The target is 30S ribosomal protein S30 from Portibacter, possibly just one domain of it.

Target sequence: MKIIIESPFTIDEASDQQIREKLHSLEEFKMNITQVFLYFKIDDGEANKVANCEIEIHLPGPVIFASDANKDFMKSFHSAFTKAKRQFLKRKEVLKSN

Its binding site is mostly helical and rich in positive charge, spanning Gln18 to Lys22 and Asn70 to Glu93. The binder is a 67-residue miniprotein whose starting version has no reliable modelled position on the target. All structures and binding changes here are computational predictions, not observations.

Starting binder: QSPEELYQEAKKIAEKYKKEYKNMSPEERLNLLLKLIDLGGETIKKIDNPEERKYYEKRFDALLLDQ

This is the structural model for those sequences.
Amino acid sequence: MKIIIESPFTIDEASDQQIREKLHSLEEFKMNITQVFLYFKIDDGEANKVANCEIEIHLPGPVIFASDANKDFMKSFHSAFTKAKRQFLKRKEVLKSN
Amino acid sequence: QSPEELYQEAKKIAEKYKKEYKNMSPEERLNLLLKLIDLGGETIKKIDNPEERKYYEKRFDALLLDQ
Repeated sequence: MKIIIESPFTIDEASDQQIREKLHSLEEFKMNITQVFLYFKIDDGEANKVANCEIEIHLPGPVIFASDANKDFMKSFHSAFTKAKRQFLKRKEVLKSN
Repeated sequence: QSPEELYQEAKKIAEKYKKEYKNMSPEERLNLLLKLIDLGGETIKKIDNPEERKYYEKRFDALLLDQ
């Protein structure tokens, strides 16, 4: 599984490792993931910056896409990852039924 | 609800799934797995300390992988 992370800001080593470990946890479901793209984007607000995290999971069938935003970029990642994992498990249960 | 209380709720769901999955419809199985994920997400959202967050992430992941 190939992981590609794009970010307009520097991601510290500890956060990068946590992100990669969490994305690699999806491999345990044996869904033949080929690539995962993670994009951080900054949306400037008047008082606060908000980090948007977008996750694309490439596997057999349609791409799984999820996104979320938070002032804390790691919280935006965890929230987006939860949304992606819900779709991922739905895909897994459909495949089991077929 | 505290992180530990949410974890214990998720643990009961995981035990129910493991015990009864053969008698569940595909929809019932999916709904219980989604509840596990939602409880994990809710718990992680409440935790600001990085080490406590990692501790609970590992515990919730273990429940899901045991399925």

Mutations always refer to the binder and are made on the current lead, the best design so far.

## Mutant 1

Binder Leu34 (helix 2) and Leu65 (a loop) have no dependable contacts. Are Leu34Met and Leu65Gln predicted to impair binding?

Result: No, predicted binding is about the same. The placement stays uncertain, and the starting design remains the lead.

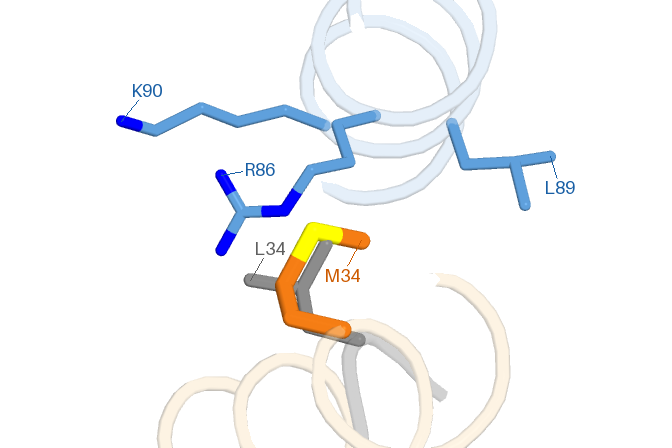
Leu34Met near target Arg86, Leu89 and Lys90, with the old side chain gray, the new one orange and target residues blue. Dashes in these pictures mark polar contacts in a single prediction; the discussion ignores those that don't recur across predictions.

## Mutant 2

Ile37 (helix 2), like Leu65, has no established partner. Can you tell whether Ile37Ala with Leu65Glu damages the modelled interface?

Result: Yes, predicted binding suffers. Both remove hydrophobic surface, but neither can be singled out.

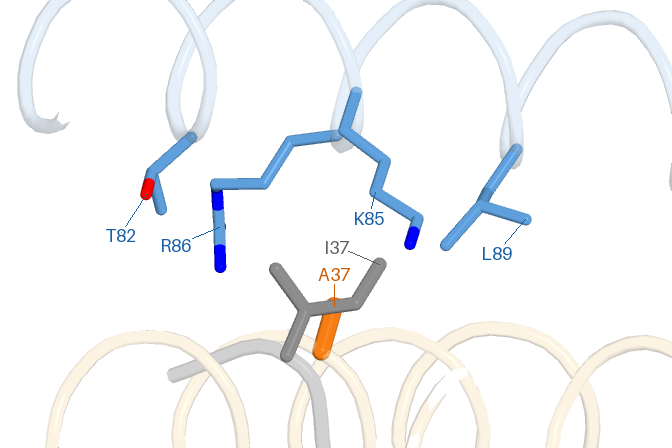
Ile37Ala near target Thr82, Lys85, Arg86 and Leu89.

## Mutant 3

Leu33 (helix 2) has no assignable contacts. Is predicted binding lower or higher after Leu33Phe?

Result: Lower. The larger aromatic ring brings no settled placement, so the cause is unclear.

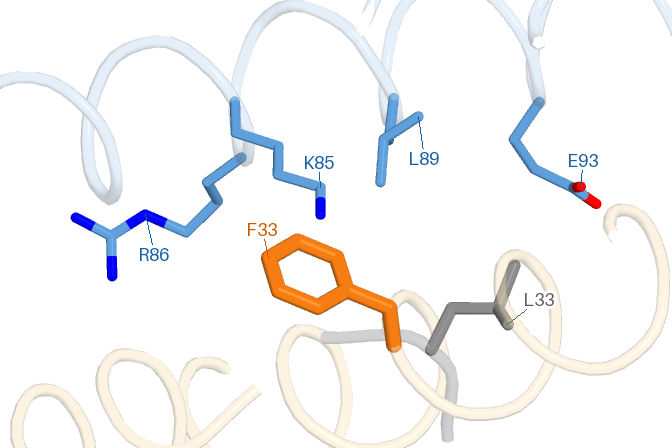
Leu33Phe near target Lys85, Arg86, Leu89 and Glu93.

## Mutant 4

Asp61 (helix 3) has no established partner. Does Asp61Gly sacrifice predicted binding strength?

Result: Yes, predicted strength falls. No contacts explain it, though losing an acid may hurt against this basic site.

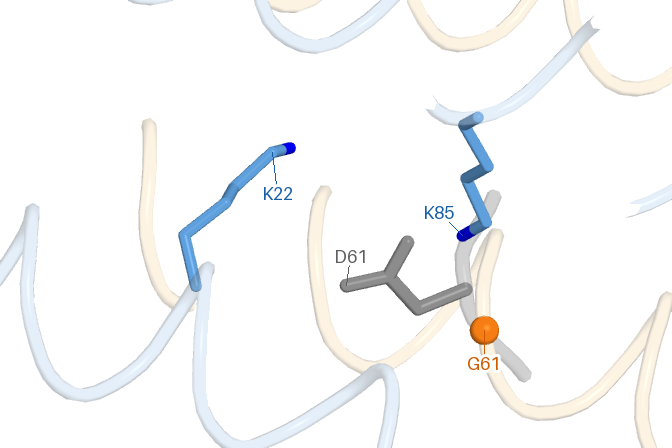
Asp61Gly near target Lys22 and Lys85.

## Mutant 5

Leu30 (helix 2) and Leu64 (a loop) lack reliable contacts. If built, would Leu30Ala with Leu64Phe be expected to beat the current lead?

Result: Probably not; it is predicted to fall short. One side chain shrinks and one grows, and their effects cannot be separated.

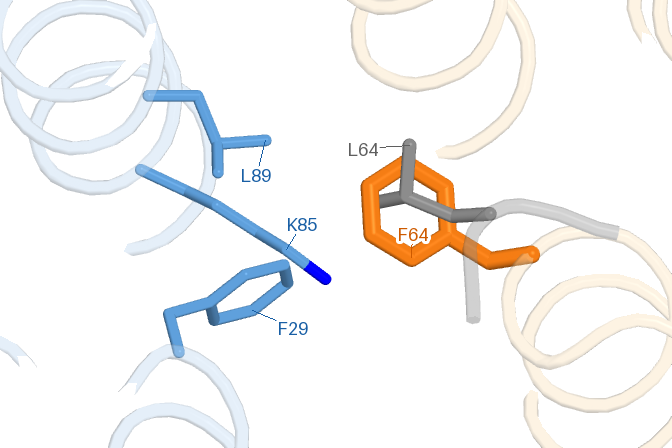
Leu64Phe near target Phe29, Lys85 and Leu89.

## Mutant 6

Asp38 (helix 2) has no defined partner. Briefly, what does Asp38Gly do to predicted binding?

Result: It impairs it. The placement stays unresolved; lost negative charge or a more flexible helix could be responsible.

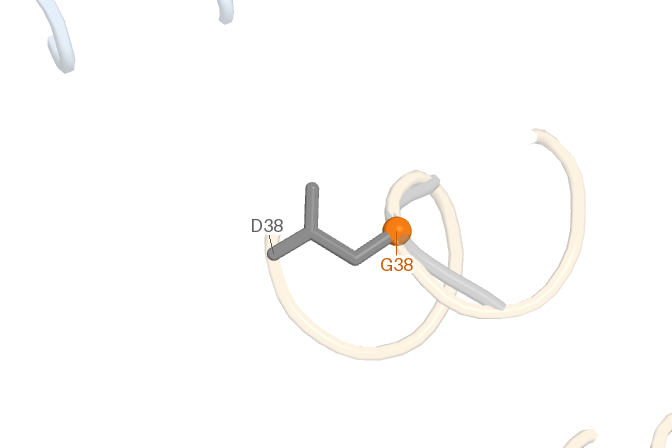
Asp38Gly, with the old binder laid onto the new pose and no target residue close enough to draw.

## Mutant 7

Leu30 and Leu64 still have no assignable contacts. Are Leu30Tyr and Leu64Arg predicted to impair binding?

Result: Yes, predicted binding is impaired. Arginine may suit a basic surface poorly, but no trustworthy contacts point to either mutation.

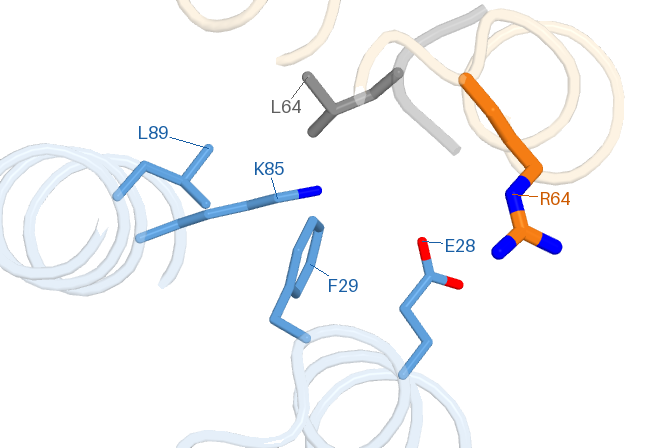
Leu64Arg near target Glu28, Phe29, Lys85 and Leu89.

## Mutant 8

Asp61 remains without a defined partner. Can you tell whether Asp61Ala damages the modelled interface?

Result: Yes, predicted binding suffers, and the placement stays uncertain. Helix-friendly alanine loses as glycine does, suggesting that the acid itself matters. The starting design is still the lead.

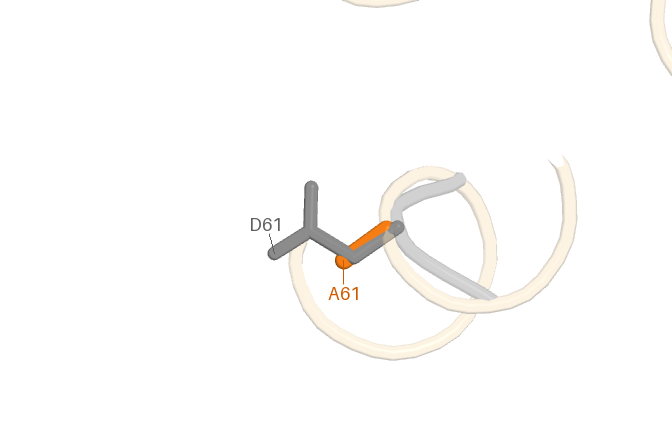
Asp61Ala, with the old binder laid onto the new pose and no target residue close enough to draw.

## Mutant 9

Lys45 (helix 2) and Glu57 (helix 3) have no dependable contacts. Is predicted binding lower or higher after Lys45Gln with Glu57Thr?

Result: Much higher, and this mutant becomes the lead, with a well-defined placement. Gln45 rests against target Lys75, hydrogen-bonding both through its own backbone and to that lysine's backbone. Thr57 lies against target Lys22. Removing a positive charge near Lys75 plausibly helps, although the credit belongs to the pair.

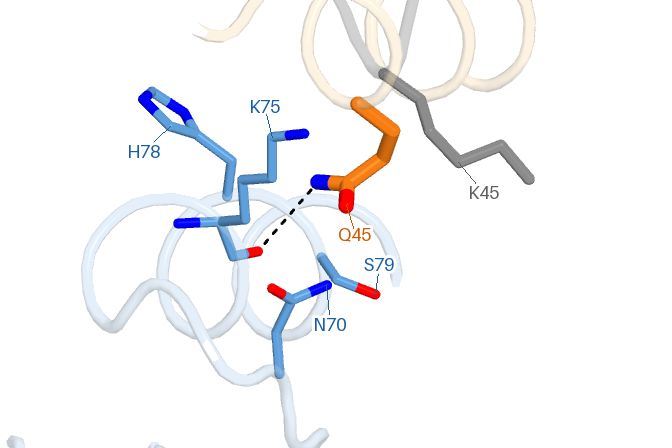
Lys45Gln near target Asn70, Lys75, His78 and Ser79.

## Mutant 10

Tyr21 (helix 1) grazes target Lys96, while Asp38 now forms a salt bridge with target Arg86. Do Tyr21Met and Asp38Gly sacrifice predicted binding strength?

Result: Yes, predicted strength drops sharply, and the binder no longer docks reliably. The lost salt bridge is the likelier cause, since Asp38Gly also hurts alone in mutant 6.

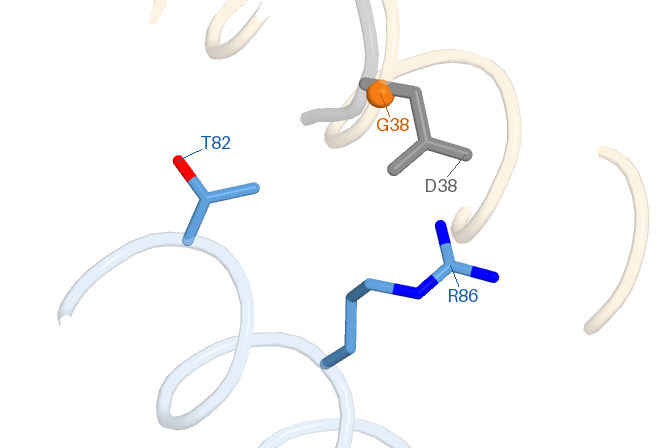
Asp38Gly near target Thr82 and Arg86.

## Mutant 11

Pro26, early in helix 2, brushes target Glu93 and Ser97. If built, would Pro26Val be expected to beat the current lead?

Result: Probably not; it is predicted to fall short. Valine settles against Ser97, so the contacts do not explain the loss. Proline may be better at starting the helix.

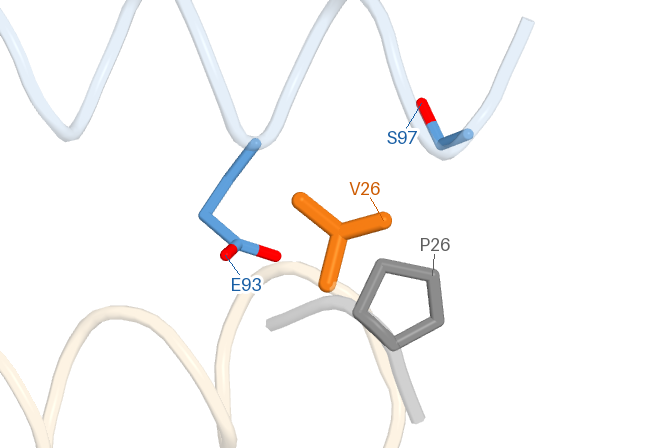
Pro26Val near target Glu93 and Ser97.

## Mutant 12

Leu30 nestles against target Leu89, Lys90 and Glu93, and Gln45 hydrogen-bonds with target Lys75. Briefly, what do Leu30Glu and Gln45Gly do to predicted binding?

Result: They impair it severely, leaving no reliable placement. Glutamate puts charge where leucine packed, and glycine removes the side chain that met Lys75. Either could be responsible.

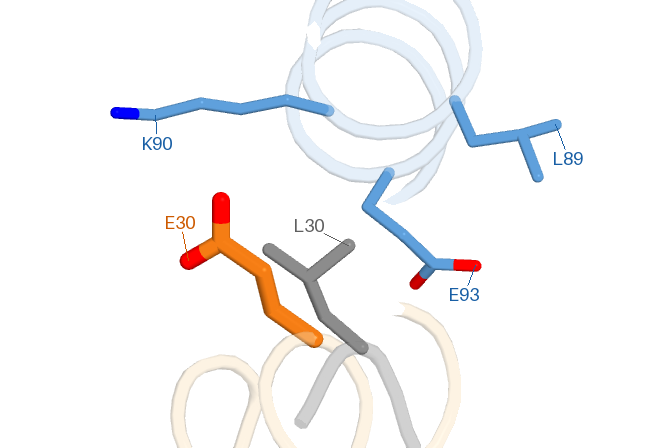
Leu30Glu near target Leu89, Lys90 and Glu93.

## Mutant 13

Ile44 (helix 2) leans on target His78, and Gln45 engages target Lys75. Are Ile44Thr and Gln45Leu predicted to impair binding?

Result: Yes, predicted binding is impaired. Thr44 still meets His78, and Leu45 keeps the packing and its own backbone's hydrogen bond to Lys75. The bond to the lysine's backbone disappears, as leucine has no side-chain amide. That, or threonine's smaller nonpolar surface, may explain the decline.

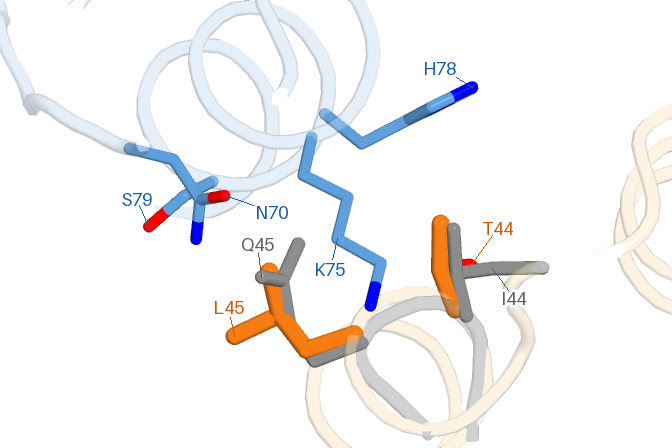
Gln45Leu and Ile44Thr near target Asn70, Lys75, His78 and Ser79.

## Mutant 14

Ile44 again starts out against target His78. Can you tell whether Ile44Met damages the modelled interface?

Result: No, it is predicted to benefit binding, and it joins the lead. Met44 keeps the His78 contact, and binder Arg53 gains one with target Met74. A longer, unbranched side chain may fit the histidine ring better than isoleucine or threonine.

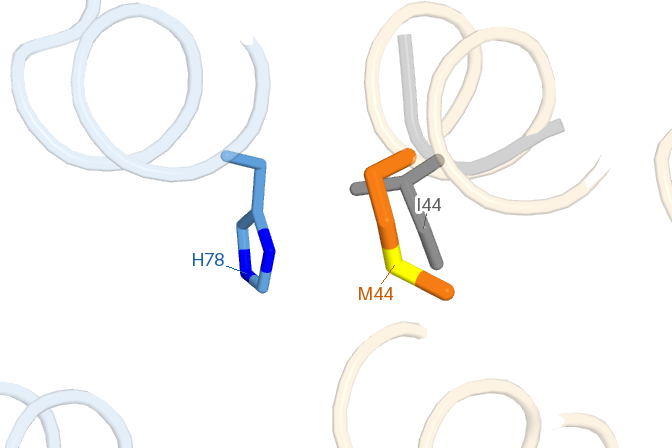
Ile44Met beside target His78.

## Mutant 15

Gly40 (helix 2) has no consistent target contact, and Thr57 lies against target Lys22. Is predicted binding lower or higher after Gly40Gln with Thr57Asp?

Result: Much higher, and both are carried forward. Asp57 adds a salt bridge to its packing against Lys22, which Gln40 only skims. Binder Asp48 no longer sits close to the like-charged target Asp72, though the Arg53 contact with Met74 goes. The salt bridge probably helps, and replacing glycine may steady the helix, but neither mutation is tested alone.

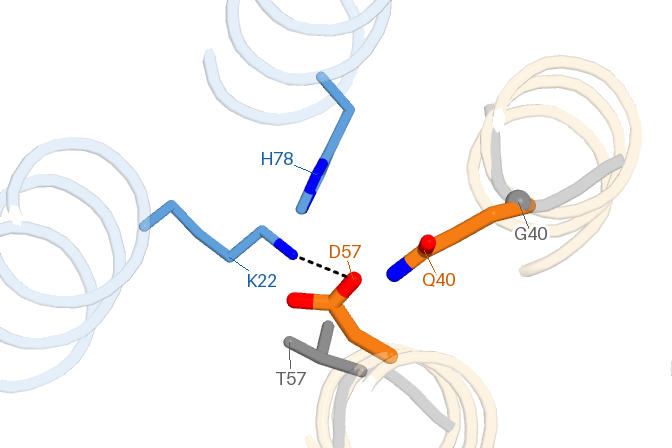
Thr57Asp and Gly40Gln near target Lys22 and His78.

## Mutant 16

Leu33 grazes target Leu89, and Arg53 (helix 3) forms a salt bridge with target Asp72. Do Leu33Val and Arg53Lys sacrifice predicted binding strength?

Result: Yes, predicted strength drops steeply, and the binder shifts. Val33 meets target Glu93, while Lys53 leaves Asp72 and only brushes target Gln18 and His78. Binder Gln40 and Asp61 gain bonds to target Lys85, and binder Leu64 reaches target Phe29. However, Leu30 loses Leu89, Met44 loses His78, and Gln45 loses its backbone bond to Lys75. Arginine's reach may help hold the binder in position, though valine could also cause the shift.

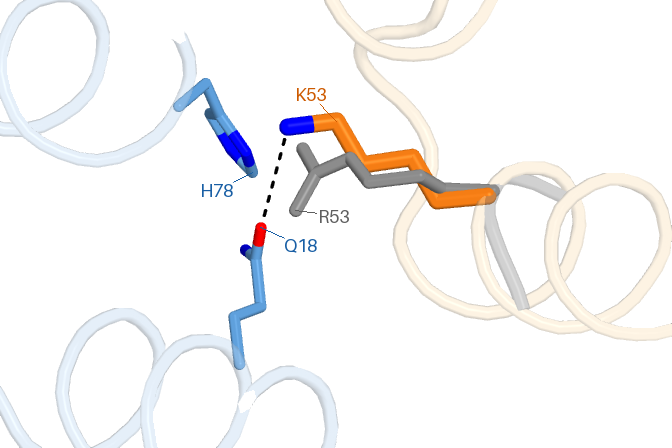
Arg53Lys near target Gln18 and His78, with the old binder laid onto the new pose.

## Mutant 17

Gln45 hydrogen-bonds with target Lys75, and Asp57 pairs with target Lys22. If built, would Gln45Glu with Asp57Glu be expected to beat the current lead?

Result: Probably not; it is predicted to fall far short, with no reliable placement. Glu45 cannot donate a side-chain hydrogen bond to the target backbone, and Glu57 may be too long for its spot. Either could outweigh the attraction of the nearby lysines.

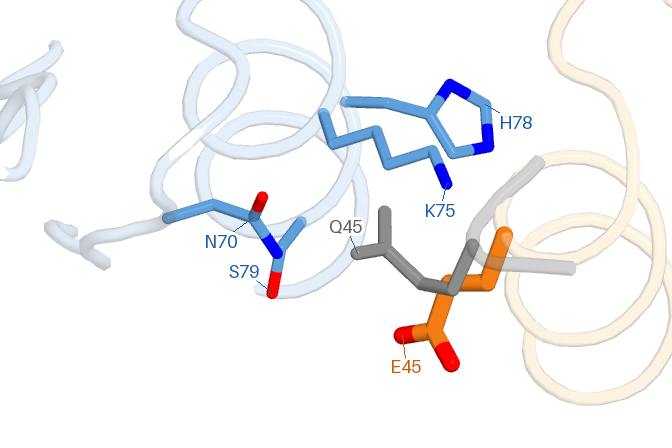
Gln45Glu near target Asn70, Lys75, His78 and Ser79.

## What the predictions favor

The best design is mutant 15, with Gln40, Met44, Gln45 and Asp57. It has a confidently modelled interface and is predicted to bind far better than the start.

Final binder: QSPEELYQEAKKIAEKYKKEYKNMSPEERLNLLLKLIDLQGETMQKIDNPEERKYYDKRFDALLLDQ

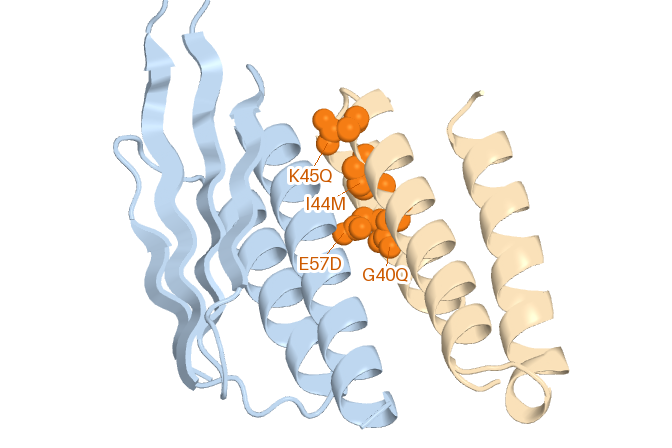
The final complex, with the target pale blue, the binder pale orange and side chains that differ from the start as orange spheres.

On binder helix 2, the predictions favor hydrophobic Leu30, Leu34 and Ile37 along the target stretch from Lys85 to Glu93, Asp38 paired with target Arg86, and a flexible Met44 against target His78. A neutral amide, Gln45, appears to suit target Lys75, which also pairs with binder Asp48.

On helix 3, they favor complementary charges: Asp57 and Asp61 for target Lys22, Arg53 for target Asp72, and Lys58 for target Glu21. Binder Lys54 adds packing against target Gln18.

The predictions argue against removing the acids at binder positions 38 and 61, or introducing Val26 or Phe33. With less certainty, since these changes come in pairs, they disfavor replacing Leu30 or Gln45, shortening Arg53 or lengthening Asp57. Charge alone seems insufficient: side-chain length and hydrogen bonding also need to fit the site.